# Designing a nanobody against a WYL domain protein

The target is a WYL domain-containing protein from Eubacteriales.

Target sequence: MISSEIIKVLSDAIKLRKSVVLKYDRPGDNAKGERIGYPHALYVHTSTNNILFDLFQIQGDSSKPLVAGGDWRQFDVKYVTSIWIKGDIFNVQNGYN

Starting nanobody, numbered sequentially along the chain: QVQLVESGGGLVQAGGSLRLSCGASGTIDSSYLVGWYRQASGKQRELVASIVLGWLTFYADSVKGRFTISRDNAKNTVYLQMNSLKPEDTAVYYCKALNVNVKDAEDYWGQGTQVTVSS

Here is the predicted structure of the unmutated complex.
């Protein structure tokens, strides 16, 4: 996925208060599996101009074990490789399987 | 290559308004993060406002509620509407563009436009 598509998914999920499934591949980060959580904020870092978001991660891969109920994580959009709204994945209207 | 040209700066009294324009010579689509920066004399350049996707906006706390960034896709132009101007808004204002879909994208900068707010 390209960064503009990722930003749109994050913006929609924040607005609709929906969970997302994402993968994150930052150099030096060992946790490359799926992560599930609620994105709460999307912003531009004032000194670096990077686009960042805050996720309340409730499930999935993490370099440190998640606290029961979830933990706050900050991500840089440029290292997100895939993201989608979880409800859209499990609510596919064709109904099969 | 993208060339950016700022316009609309000038002298205005406190409480007044100005509208800055950032025109682009090359194609800038909604995948460009376009930001307005300002640099007051003797200070570091700071981010004022930015826009991406044509609608998703970010503002420095010092300008929230007073400044509005917008994009006119047909004119390939980004605007900064500055209302309720204060003497501390006096600076050279720069436009910057970055394609968010390009890894290690080159930053494109304008030449700057002077804004002076008198008391």
């Amino acid at each position: 996925m390209i960064s503009s598509e990722i930003i749109k998914v994050l913006s929609d999920a924040i607005k609709l208060r929906k969970s997302v499934v994402l993968k994150y591949d930052r150099p030096g980060d060992n946790a490359k599996g799926e992560r599930i959580g609620y994105p709460h904020a999307l912003y531009v870092h004032t000194s670096t101009n990077n686009i960042l978001f805050d996720l309340f991660q409730i499930q999935g891969d993490s370099s440190k074990p998640l606290v029961a109920g979830g933990d706050w994580r900050q991500f840089d959009v440029k290292y997100v490789t895939s993201i989608w709204i979880k409800g859209d994945i499990f609510n596919v209207q064709n109904g099969y399987n | 290559q993208v060339q950016l040209v700022e316009s609309g700066g000038g002298l205005v009294q406190a409480g007044g308004s100005l509208r800055l324009s950032c025109g682009a010579s090359g194609t800038i689509d909604s995948s460009y993060l376009v930001g307005w920066y300002r640099q007051a004399s003797g200070k570091q350049r700071e981010l004022v406002a930015s826009i991406v996707l044509g609608w998703l906006t970010f503002y420095a706390d010092s300008v929230k509620g007073r400044f509005t960034i917008s994009r006119d896709n047909a004119k390939n132009t980004v605007y900064l509407q500055m209302n309720s101007l204060k003497p501390e808004d006096t600076a050279v204002y720069y436009c910057k563009a970055l394609n968010v879909n390009v890894k290690d994208a080159e930053d494109y900068w304008g030449q700057g436009t002077q804004v002076t707010v008198s008391s």

Nothing here was measured: every structure and every effect on binding is a model's prediction.

## The three CDR loops

The first variant is L33->Q/V100->I, in the binder's CDR1 and CDR3. The starting design has no reliable pose, so neither old residue has known partners. Does this pair disrupt association with the target?

Result: No, association is predicted to improve, and this becomes the working design. Q33 hydrogen-bonds to target N49, including its backbone, and rests against target I51. I100 packs against target S3, S4 and I51, and its backbone hydrogen-bonds to S3. A polar anchor and extra hydrophobic surface may both help.

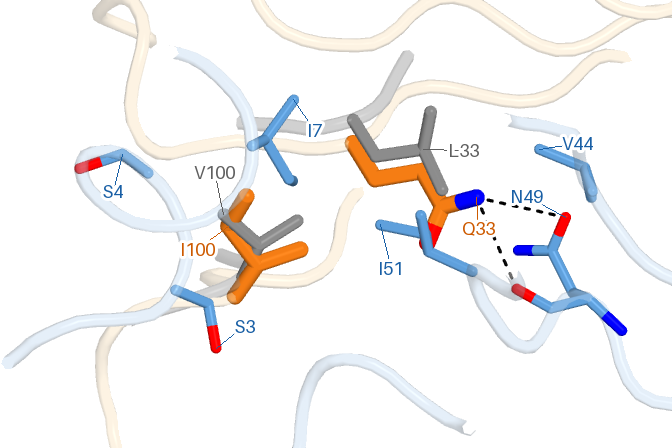
V100->I and L33->Q near target S3, S4, N49 and I51, with old side chains gray, new ones orange and target residues blue. In every panel, a dashed line is a polar contact in that particular model; some don't hold up in repeat predictions, and the text doesn't count them.

Next is L56->Q/I100->V/N101->S. L56, in CDR2, lies against target L42, and I100 against target S3, S4 and I51. N101 touches target I2 and hydrogen-bonds to S4 and the backbone of S3 and S4. What would you anticipate?

Result: A steep predicted decline, with no dependable pose. Each substitution gives up hydrophobic surface or reach, so any could be responsible.

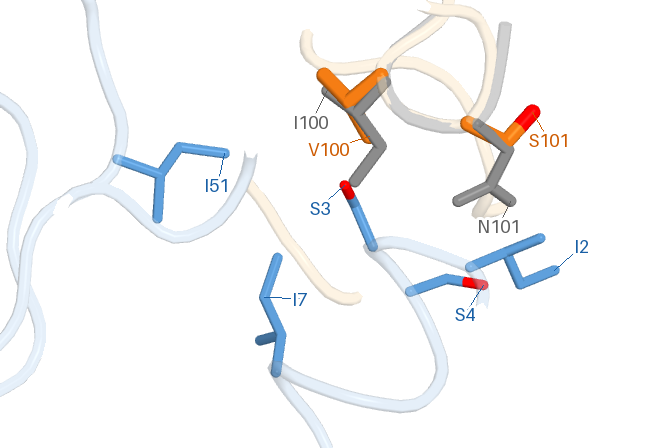
I100->V and N101->S, overlaid on the earlier pose, beside target I2, S3, S4 and I51.

L53->F/I100->F puts aromatic rings where CDR2's L53 touches target I7 and where I100 meets target S3, S4 and I51. Does that make a better binder?

Result: No, a much worse one in the model, which cannot place it confidently. One or both rings may be too bulky.

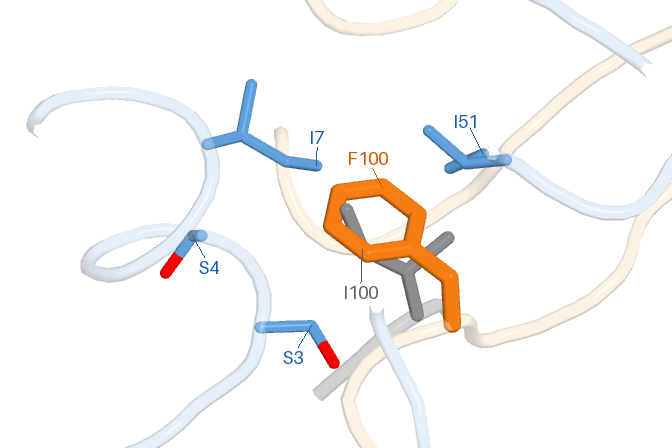
I100->F among target S3, S4, I7 and I51.

Q33->L/L53->T/F58->L alters the partner of target N49, the contact with target I7, and a CDR2 ring lying on target V44 and T46. Would it raise or lower binding relative to the working design?

Result: Lower it sharply, the model predicts, leaving no reliable pose. Leucine cannot reproduce Q33's side-chain hydrogen bonds, though the other substitutions may also matter.

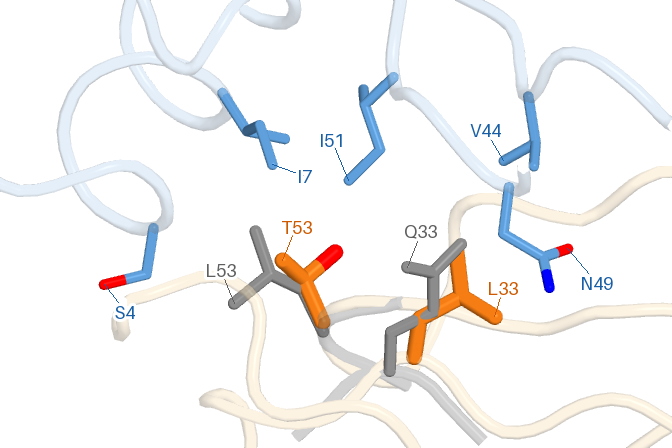
Q33->L and L53->T near target I7, N49 and I51.

In Q33->Y/K96->Y/N101->W, aromatics replace Q33 at target N49, CDR3's K96, which only grazes N49, and N101 at target I2, S3 and S4. How is binding affected?

Result: Very negatively in the prediction, and the pose becomes uncertain. Large rings probably fit poorly where amides made close hydrogen bonds.

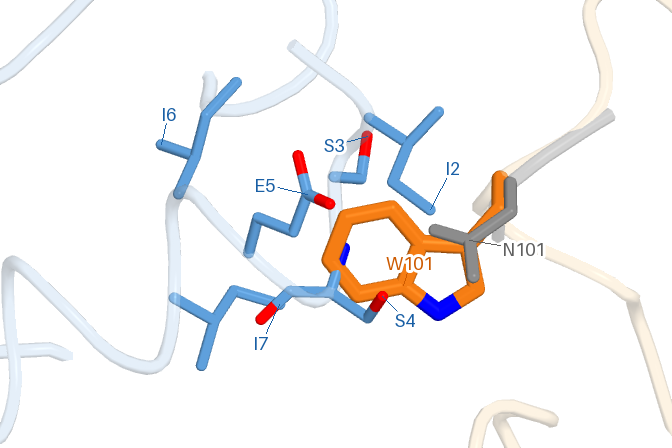
N101->W, overlaid on the earlier pose, beside target I2, S3 and S4.

## Around target V44 and T46

F58->A removes the binder's ring from target V44 and T46. Hypothetically, would binding be worse or better?

Result: Far better, as modelled, and the substitution joins the working design. A58 still touches V44, while binder L56 now reaches V44 and framework L47 reaches T46. The ring probably kept these neighbours from settling onto the target.

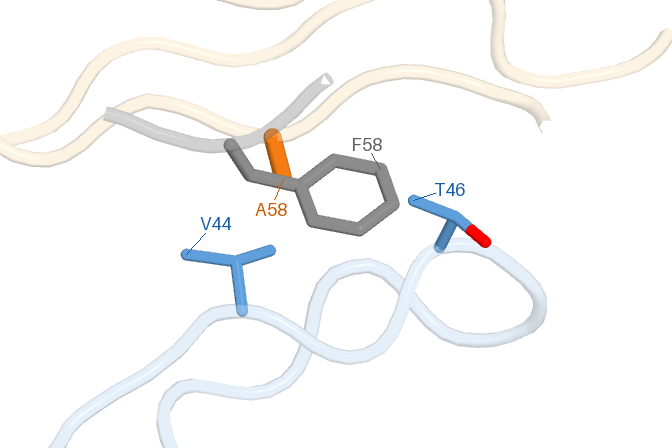
F58->A beside target V44 and T46.

## The target's first helix and nearby strands

D29->S/L98->R/N101->D changes two binder residues without steady target contacts, in CDR1 and CDR3, plus the asparagine bonded to target S3 and S4. Does it disrupt association?

Result: No, predicted association improves, and all three substitutions carry forward. S29 and R98 still make no lasting contact, and binder V52 leaves target I51. D101 keeps the hydrogen bonds and the contact with target I2, and adds packing against S4. S3 and S4 begin a helix, where exposed backbone NH groups generally welcome a negative charge. That could explain the gain, but this variant does not isolate it.

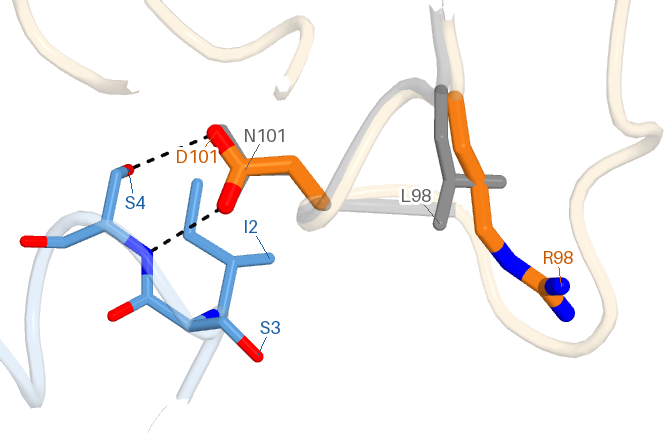
N101->D and L98->R, shown with target I2, S3 and S4.

D101->L swaps the carboxylate bonded to target S3 and S4 for a hydrocarbon of similar shape. What outcome would you anticipate?

Result: A large predicted decline, without a trustworthy pose. Leucine's side chain accepts no hydrogen bonds, so shape alone appears insufficient.

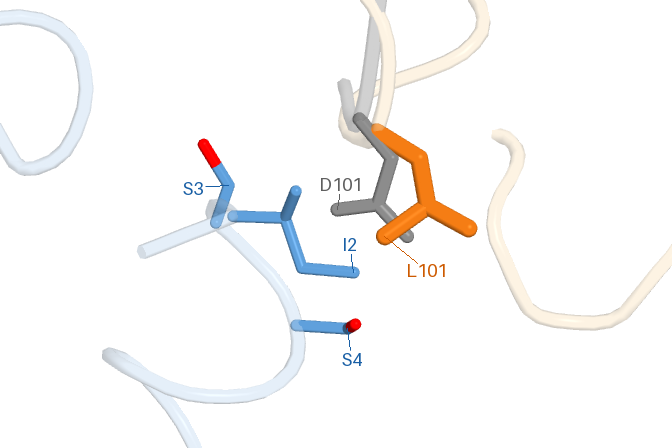
D101->L beside target I2, S3 and S4.

Consider Q33->I/L53->G/A58->N. Q33 bonds to target N49, L53 now lies against target S4 and I7, and A58 touches target V44. Is this a better binder?

Result: No, it is computed to be much worse. I33 touches V44 instead of N49, G53 has no steady contact, and binder L47 loses N49. N58 adds a hydrogen bond to V44's backbone, apparently too little to compensate.

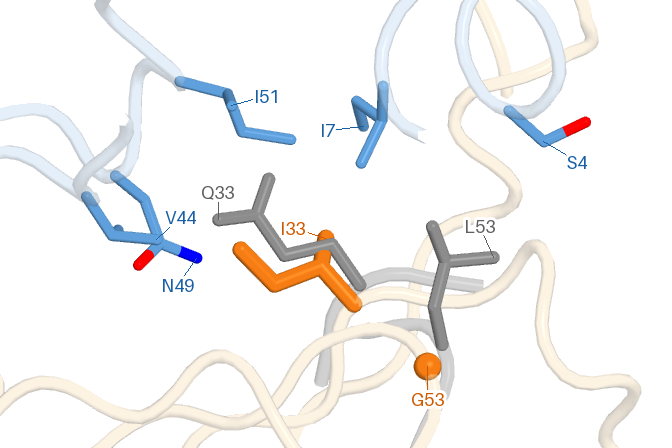
Q33->I and L53->G near target S4, I7, V44 and N49.

W55->Y/Y59->T/I100->L changes CDR2's W55, resting on target I7 and S11, its Y59, brushing target T46, and I100, packed against target S3 and I51. Would binding rise or fall?

Result: Fall steeply, by prediction. Y55 only skims I7 and S11, while T59 still brushes T46. L100 keeps its packing and bonds backbone to backbone with S3 and S4, but binder D101 loses its bond to S3's backbone and its packing on S4. A looser hold on the helix is a plausible cause.

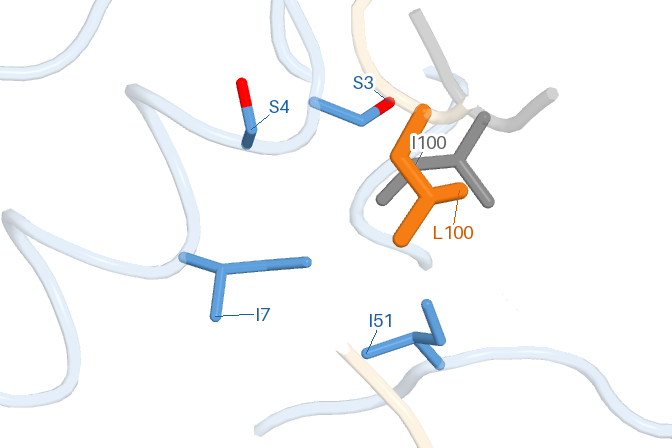
I100->L among target S3, S4, I7 and I51.

Y59->T/D101->I pairs a change at the faint contact with target T46 with one at the hydrogen bonds to target S3 and S4. How is binding affected?

Result: Negatively, by a wide computed margin. T59 keeps the faint contact, but I101 touches only target I2, and binder I100 loses its packing on target S3 and I51. The missing carboxylate is the likelier cause.

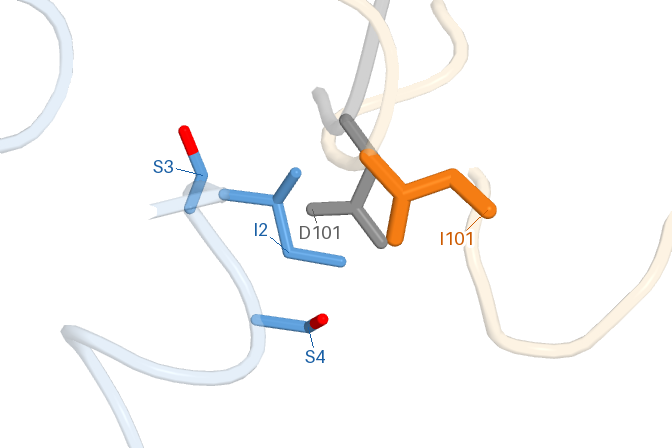
D101->I beside target I2, S3 and S4.

D101->S offers target S3 and S4 a short hydroxyl in place of the carboxylate. Would that be worse or better?

Result: Much worse, the model says. S101 bonds to S4 but loses the backbone bonds. Binder I100 also loses S3, and W55 loses target I7, despite new contacts elsewhere. Polarity alone seems inadequate without aspartate's reach or charge.

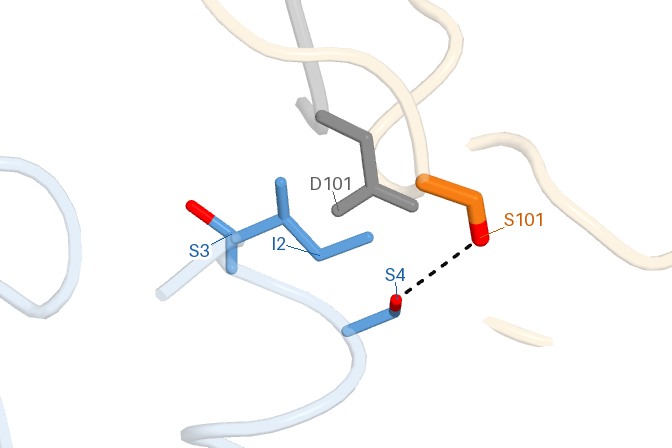
D101->S beside target I2, S3 and S4.

S50->T/W55->F alters two CDR2 residues: S50 hydrogen-bonds to target N49, and W55 covers target I7 and S11. Does it disrupt association?

Result: Yes, predicted association weakens. T50 keeps its bond and adds contact with target V44, and F55 keeps both partners. The contacts do not explain the decline.

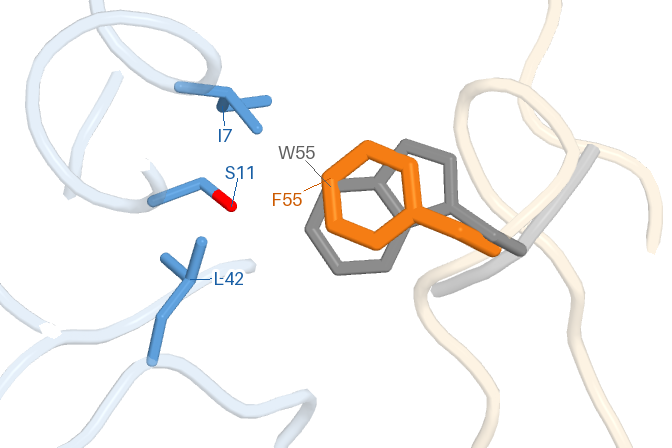
W55->F near target I7, S11 and L42.

D101->W brings the largest side chain to aspartate's site at target I2, S3 and S4. What would you anticipate?

Result: A severe predicted decline, and no credible pose. The indole probably crowds the helix end while failing to accept its hydrogen bonds.

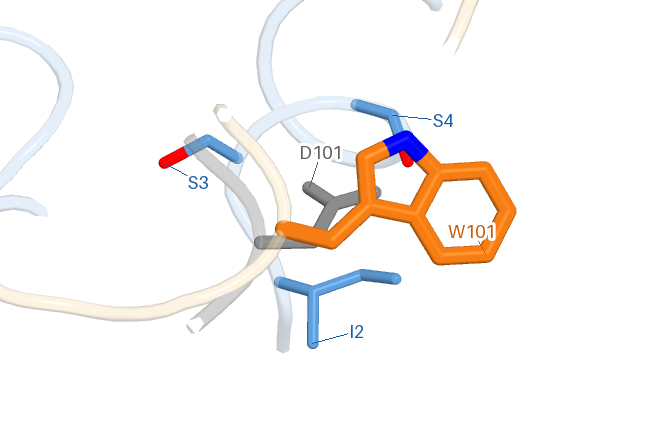
D101->W beside target I2, S3 and S4.

D101->V tries a compact hydrophobic residue against target I2, S3 and S4. Does it make a better binder?

Result: No, a far worse one as modelled. V101 touches only I2, binder W55 loses target I7, and binder R98 sits near the like charge of target K78. Since a small residue also fares badly, lost hydrogen bonding probably matters beyond bulk.

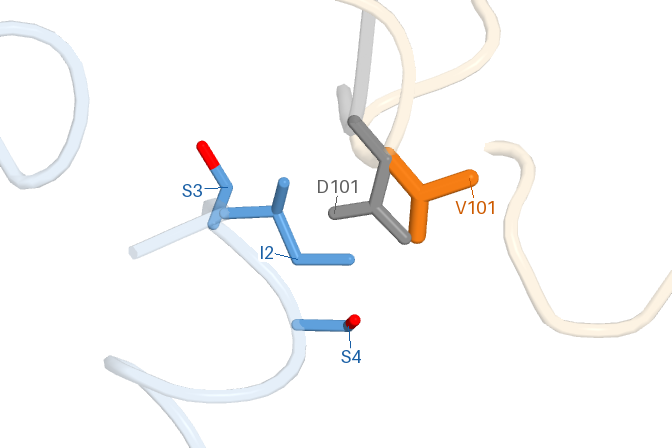
D101->V beside target I2, S3 and S4.

Q33->L/L53->M/K103->L changes the hydrogen-bond partner of target N49, the leucine on target S4 and I7, and a CDR3 lysine with no steady contact. Would it raise or lower binding?

Result: Lower it, the model predicts. M53 keeps its contacts and adds target K8, while L103 stays uninvolved. L33 merely packs against N49, and binder L47 and S50 lose their contacts with it, although binder Y37 gains a hydrogen bond there. The disturbed network around N49 may be the cost.

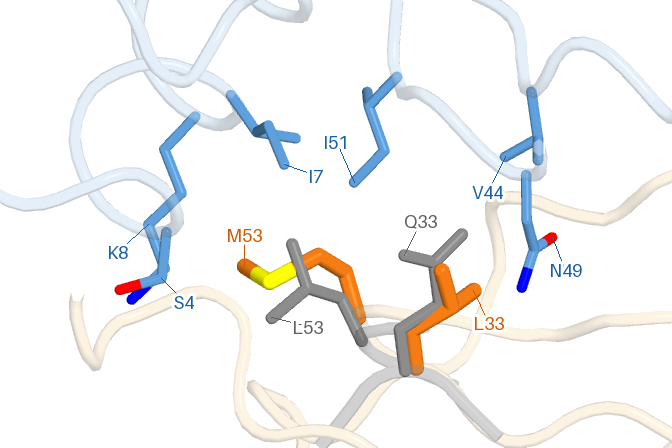
L53->M and Q33->L near target I7, K8, N49 and I51.

Q33->L/I100->V/D101->N changes the residues facing target N49, target S3 and I51, and the target's helix start, respectively. How is binding affected?

Result: Very negatively, in the prediction. V100 and N101 keep their predecessors' contacts, while the N49 network shifts as in the previous variant. This steeper drop may reflect valine's smaller surface or the lost charge, but the contacts cannot settle it.

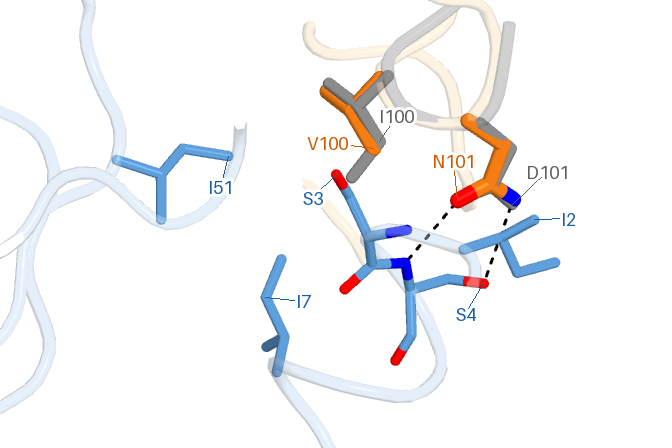
D101->N and I100->V near target I2, S3, S4 and I51.

## What this target wants

The best design overall is the seventh variant, carrying D29->S/L33->Q/F58->A/L98->R/V100->I/N101->D. It has a confident modelled interface and is predicted to bind far better than the start.

Final sequence: QVQLVESGGGLVQAGGSLRLSCGASGTISSSYQVGWYRQASGKQRELVASIVLGWLTAYADSVKGRFTISRDNAKNTVYLQMNSLKPEDTAVYYCKARNIDVKDAEDYWGQGTQVTVSS

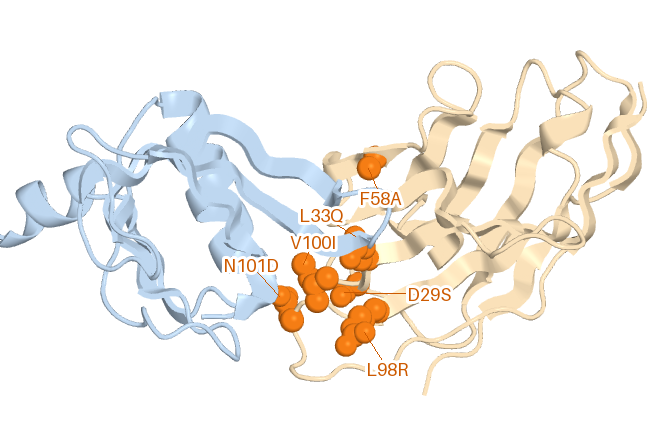
The whole final complex, with the target pale blue, the binder pale orange and side chains that differ from the start as orange spheres.

The predictions favor aspartate at binder position 101, hydrogen-bonded to target S3 and S4, and a small residue at 58, letting binder L47 and L56 reach target T46 and V44. Single substitutions support both choices.

Less directly, they favor binder Q33 and S50 as polar partners for target N49, I100 against target S3 and I51, and L53 and W55 as hydrophobic cover for the helix around target I7. They argue against hydrophobic residues or serine at 101, phenylalanine at 58, and trading Q33's hydrogen bonds for packing alone.